Mutating a minibinder against a DUF1492 domain-containing protein

The site poses a mixed chemical problem. On this DUF1492 domain-containing protein from Acidaminococcus, exposed hydrophobic side chains share a helical surface with many acids and a few bases, so a binder has to cover nonpolar ground without stranding charges.

Target sequence: MTAAEFLQRIYDLQSDIVCKEDEIRKIHEDMTHLKSVDTSKDRVDGGQPMDLSDKVANLLEVEAQLDAEWDELIKWREEARKLIAQLEPGLSKSVLLLRIVNHRSWKQIAAIVHKSDDYCRHLLPLAVGDFGYLLATRFPGFLDSVKFKQYSTK

The starting binder has 63 residues, in two helices joined by a loop: MSAEEIKRRRALERNRSNLRRIERAIARRAPRAKGRNGREIIRMFKQLRAVLKIIIRELEAQL

All structures and binding outcomes here are computed, not measured. Each mutant is built on and compared with the reference, the best design so far.

The first mutant is R14Q+R29L+Q47Y. In binder helix 1, R14 grazes target S53 and R29 pairs with target E63; in helix 2, Q47 hydrogen-bonds to target H28. As long as these mutations are included, the binder is predicted to fall far below the reference. No reliable pose emerges. The lost salt bridge may matter, but the three effects cannot be separated.

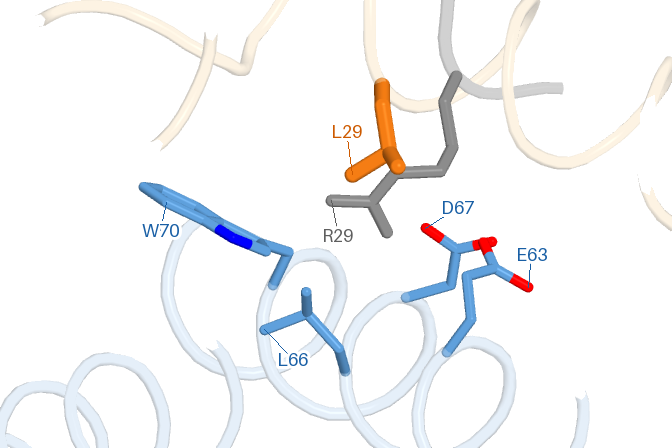
R29L by target E63, L66, D67 and W70, with the old side chain gray, the new one orange and target residues blue. Throughout, dashed lines are the polar contacts of just the one model drawn; the description keeps to bonds found in a majority of the models.

F45W enlarges a helix 2 ring that rests on target L59 and E63. Should it be made, recognition of the target is expected to deteriorate. The model cannot place the binder with confidence, perhaps because the indole is too broad for this spot.

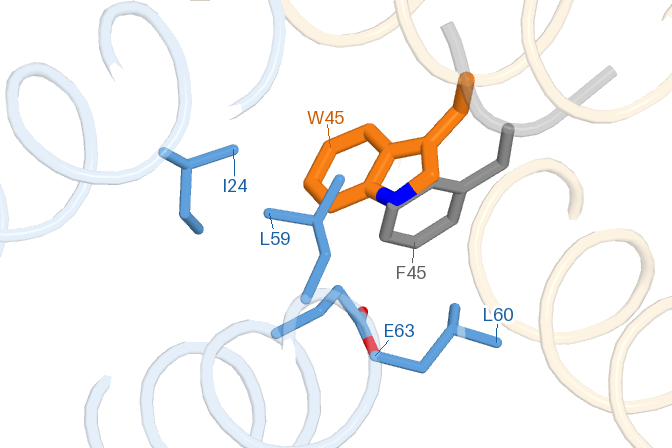
F45W with target I24, L59, L60 and E63.

L48S replaces a helix 2 leucine lying against target M31, V56 and L59. Following this mutation, predicted binding is reduced. The pose is uncertain; a small polar serine probably leaves that hydrophobic patch uncovered.

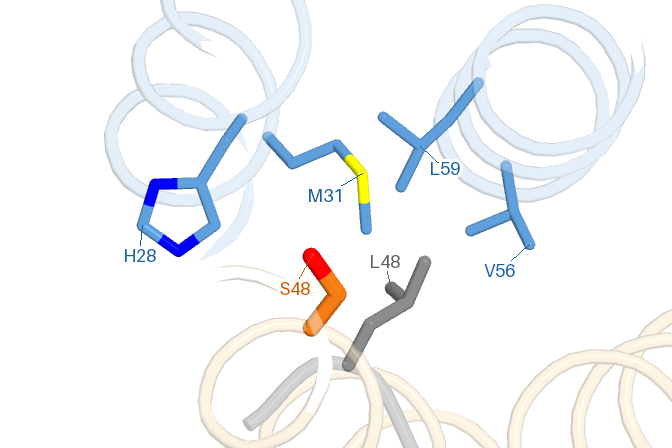
L48S with target H28, M31, V56 and L59.

N18K alters a helix 1 residue that touches target V56 and L60. The binder bearing it is modelled to engage the target much less tightly than the reference does. No dependable complex forms, plausibly because these nonpolar neighbors cannot compensate a charge.

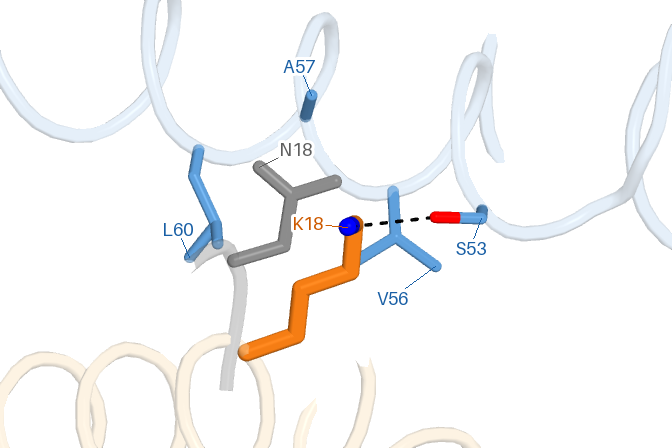
N18K with target S53, V56, A57 and L60.

N37D falls in the binder's loop, where asparagine brushes target E21 and R25. Think of it as a predicted downgrade to binding. The aspartate holds no steady contact and the binder shifts, gaining a salt bridge from its R14 to target D54 but losing helix 2 contacts with target E21, R25 and H28. Repulsion from E21 may be responsible.

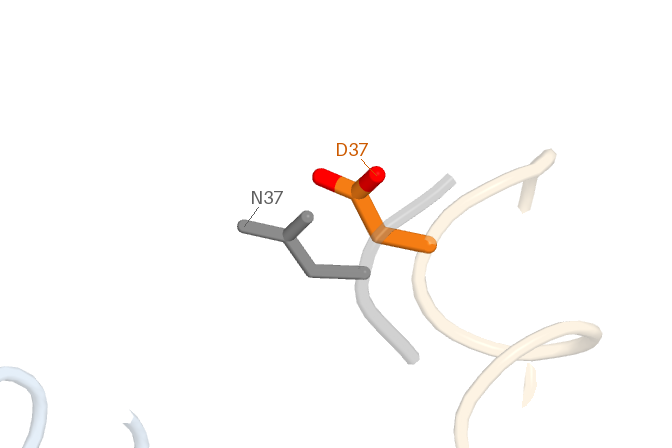
N37D with the old binder laid onto the new pose and no target residue near enough to draw.

N37L puts a hydrophobe in the same place, by target E21 and R25. Engineered into the reference, it loosens modelled binding. The pose is unresolved, and a neutral polar amide may simply suit these charged neighbors better.

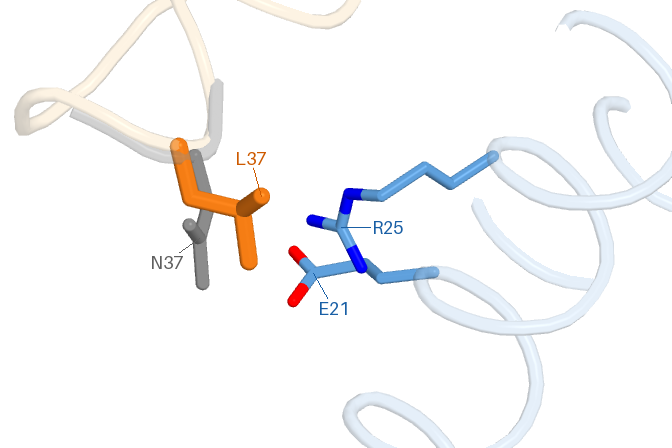
N37L, laid onto the earlier design's pose, with target E21 and R25.

I22M exchanges a helix 1 side chain that leans on target L60. As long as it is included, the binder is expected to outbind the reference. Methionine keeps that contact, and binder N18 gains a hydrogen bond to the backbone of target S53. An unbranched, flexible chain may let the helix settle more closely. This mutant becomes the reference.

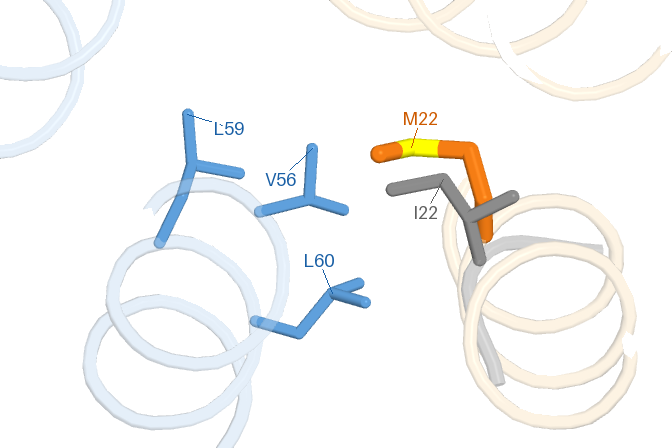
I22M with target V56, L59 and L60.

E40R reverses a helix 2 charge that is paired with target R25. Should it be made, predicted recognition deteriorates. The new arginine still lies against R25, so attraction has probably become repulsion.

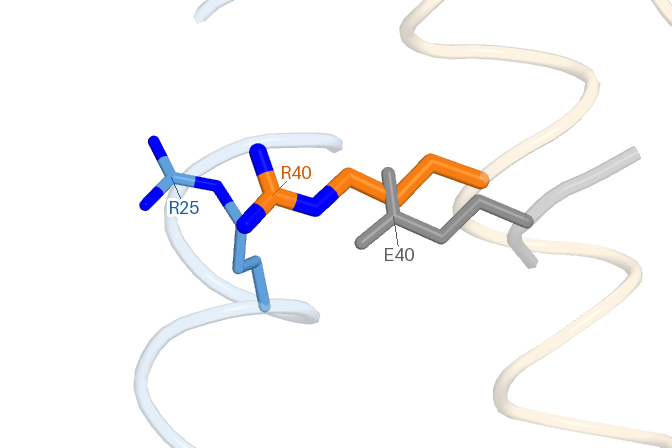
E40R with target R25.

F45Y adds a hydroxyl to the binder ring, which now touches target I24, L59 and E63. Following this mutation, computed binding is enhanced. Tyrosine keeps that packing and hydrogen-bonds to E63, apparently supplying a polar partner without the breadth of tryptophan. Binder R24 and R29 gain salt bridges to target D67 and E21, respectively, while binder E40 and Q47 lose their links to target R25 and H28. F45Y is carried forward.

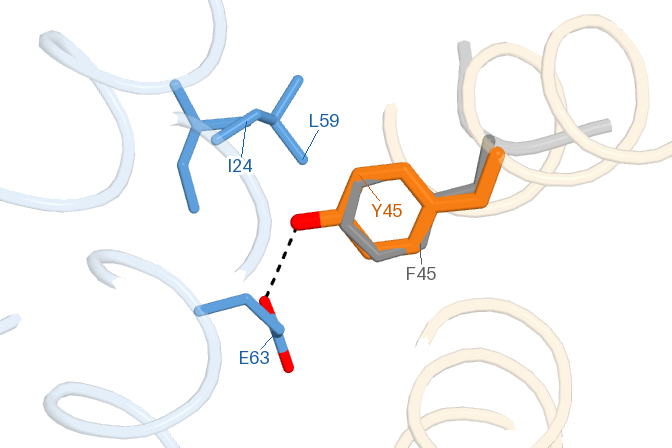
F45Y with target I24, L59 and E63.

Next is R21F+R28T+L52F. In helix 1, binder R21 contacts target L60 and pairs with E61, and binder R28 pairs with target D67 and D71; in helix 2, L52 skims target V56. This mutant is predicted to engage the target far less tightly than the reference. It has no trustworthy pose. Removing two arginines from an acidic surface is a likely cause, though neither is tested alone.

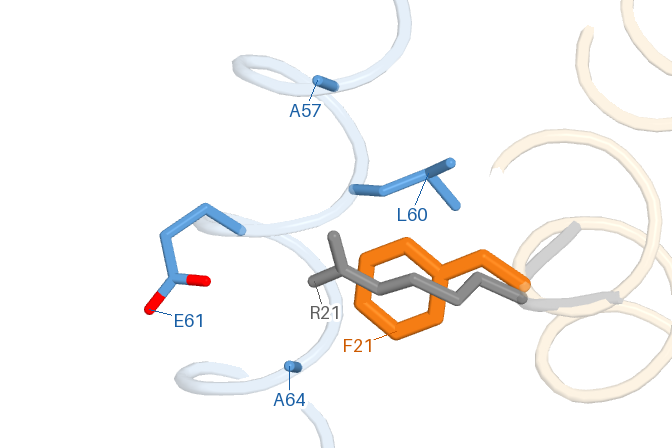
R21F, laid onto the earlier design's pose, with target A57, L60, E61 and A64.

L48D puts an acid in place of the binder leucine, now resting on target H28 and M31. Think of it as a large downgrade to predicted binding. Aspartate hydrogen-bonds to H28 and still touches M31, but the binder moves and its R24 and R29 lose their salt bridges. Together with L48S, this suggests the position needs a nonpolar side chain.

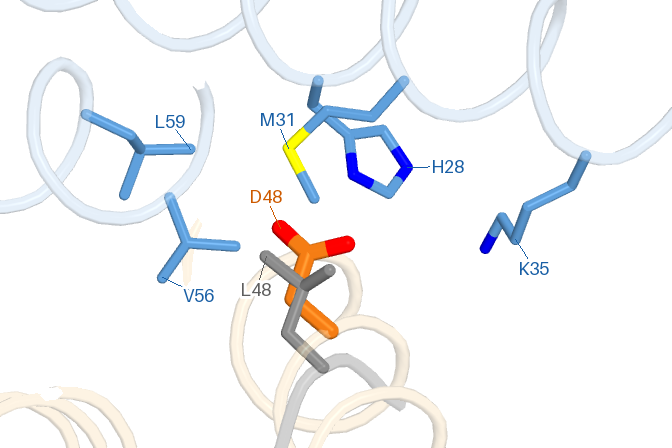
L48D with target H28, M31, K35, V56 and L59.

R28Q+R32Y+N37W changes the end of helix 1 and the loop. Both binder arginines pair with target D67 and D71, R32 also lies on target W70, and N37 hydrogen-bonds to target R25. Engineered into the reference, the set greatly loosens computed binding. The binder cannot be placed reliably, possibly because the two acids lose both partners, though the tryptophan may contribute.

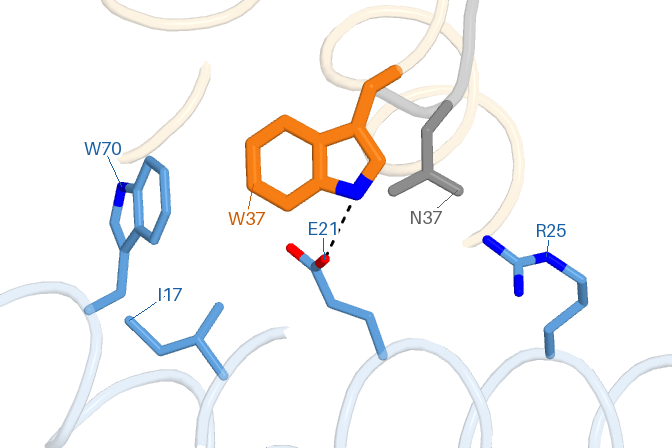
N37W with target I17, E21, R25 and W70.

A25L+R28K+R32L alters the same two arginines, along with a helix 1 alanine that sits against target E63. As long as these are included, the binder is expected to underperform the reference badly. Again no convincing pose appears. Keeping one positive charge as lysine does not suffice in this combination, and the bulkier residue at binder position 25 could also interfere.

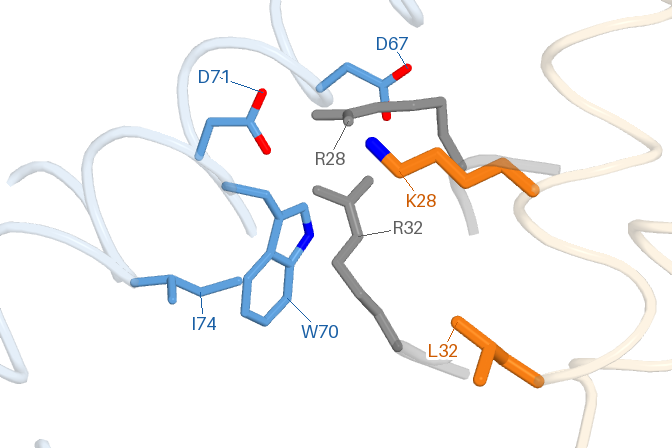
R28K and R32L with target D67, W70, D71 and I74.

K7I lies early in helix 1, where lysine only just reaches target G46. Should it be made, recognition is predicted to continue essentially unaltered. Isoleucine makes no lasting contact, as fits a peripheral position. The reference stays.

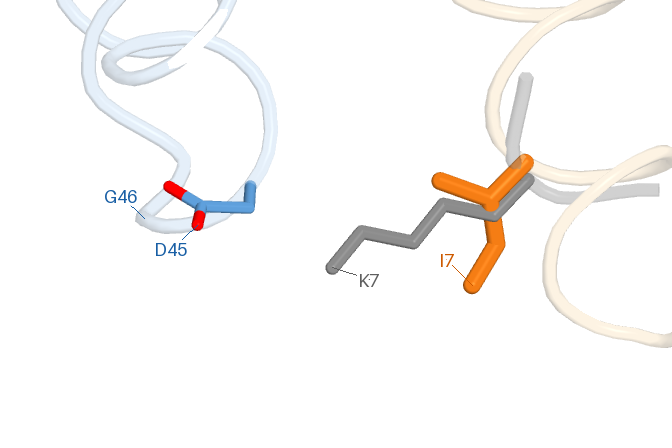
K7I with target D45 and G46.

N18F replaces the binder asparagine that hydrogen-bonds to the target S53 backbone and touches V56, A57 and L60. Following this mutation, modelled binding is about the same. The ring covers the same three nonpolar residues, perhaps offsetting the lost hydrogen bond, and contacts elsewhere are both gained and lost. The reference is unchanged.

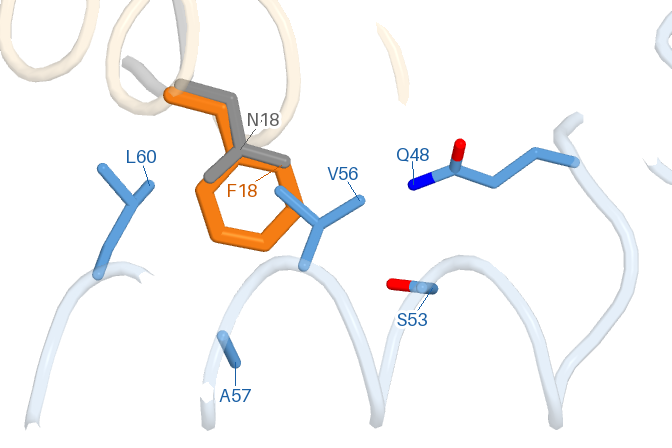
N18F with target Q48, S53, V56, A57 and L60.

A25V enlarges the binder alanine facing target E63. The binder bearing it is computed to engage the target less tightly than the reference. Valine still touches E63, but binder R21, R24 and R29 lose salt bridges. The added bulk may hold helix 1 away from the acids.

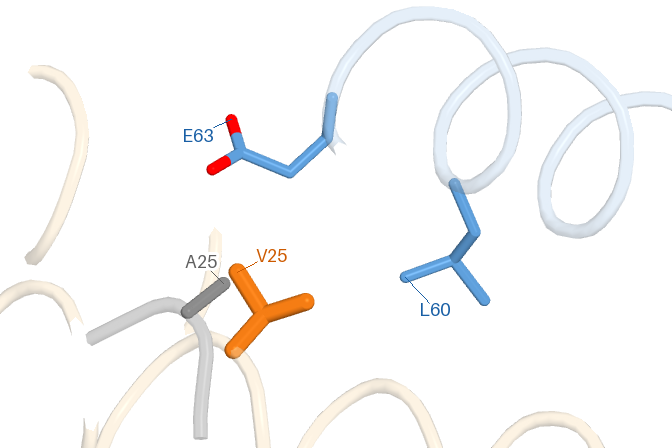
A25V with target L60 and E63.

R8I+N18F+A33P combines the swap at binder N18, beside target S53, V56, A57 and L60, with mutations at R8 in helix 1 and A33 in the loop, neither in steady contact with the target. Think of the set as a predicted upgrade to binding. F18 lies against all four target residues, while I8 and P33 make no stable contact. The pose shifts: binder K34 now rests on target W70 and I74 and pairs with D71, though binder R21 and R24 lose salt bridges. Since N18F alone was neutral, the gain seems to need at least one companion mutation; proline might shape the loop, but that is not isolated. This mutant becomes the reference.

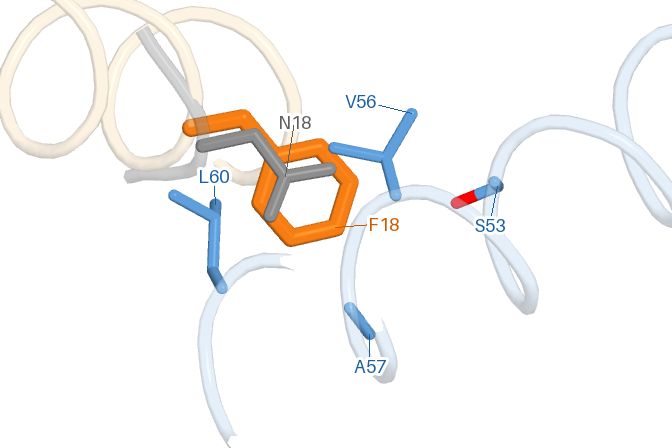
N18F with target S53, V56, A57 and L60.

In A25K+K34L+M44Y, binder A25 starts against target E63, loop residue K34 against target W70, D71 and I74, and helix 2 residue M44 against target R25 and H28. Engineered into the reference, these mutations sharply loosen predicted binding. No credible pose results. Crowding at binder position 25 or 44 and the lost lysine charge are all possible causes.

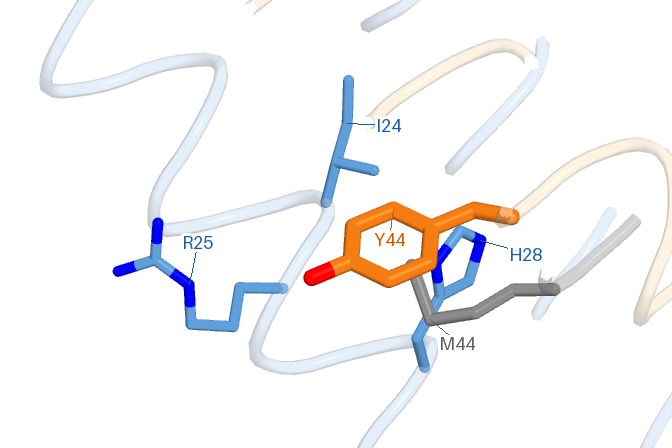
M44Y with target I24, R25 and H28.

The best design overall carries R8I+N18F+I22M+A33P+F45Y. It has a confidently modelled interface and is predicted to bind far better than the start: MSAEEIKIRRALERNRSFLRRMERAIARRAPRPKGRNGREIIRMYKQLRAVLKIIIRELEAQL

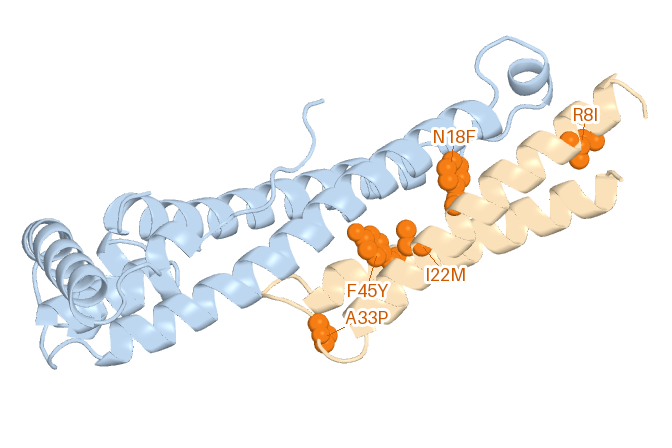
The whole final complex, with the target pale blue, the binder pale orange and side chains that differ from the start as orange spheres.

The predictions favor a nonpolar center edged with matched charges. Over target I24, M31, V56, L59 and L60, the binder does well with leucine at 48, an uncharged residue at 18, and tyrosine at 45, whose hydroxyl reaches target E63. Methionine is preferred to isoleucine at binder position 22, although it is not among the final contacts, and position 25 is best kept as small as alanine.

Around that center, binder R14, R28, R29 and K34 meet target D54, D67, E63 and D71, respectively, though their individual worth is untested. Binder E40 complements target R25, and asparagine is the favored loop residue at 37. The models disfavor serine or aspartate at binder position 48, lysine at 18, tryptophan at 45, arginine at 40, extra bulk at 25, and combinations that strip basic side chains from the target's acidic rim.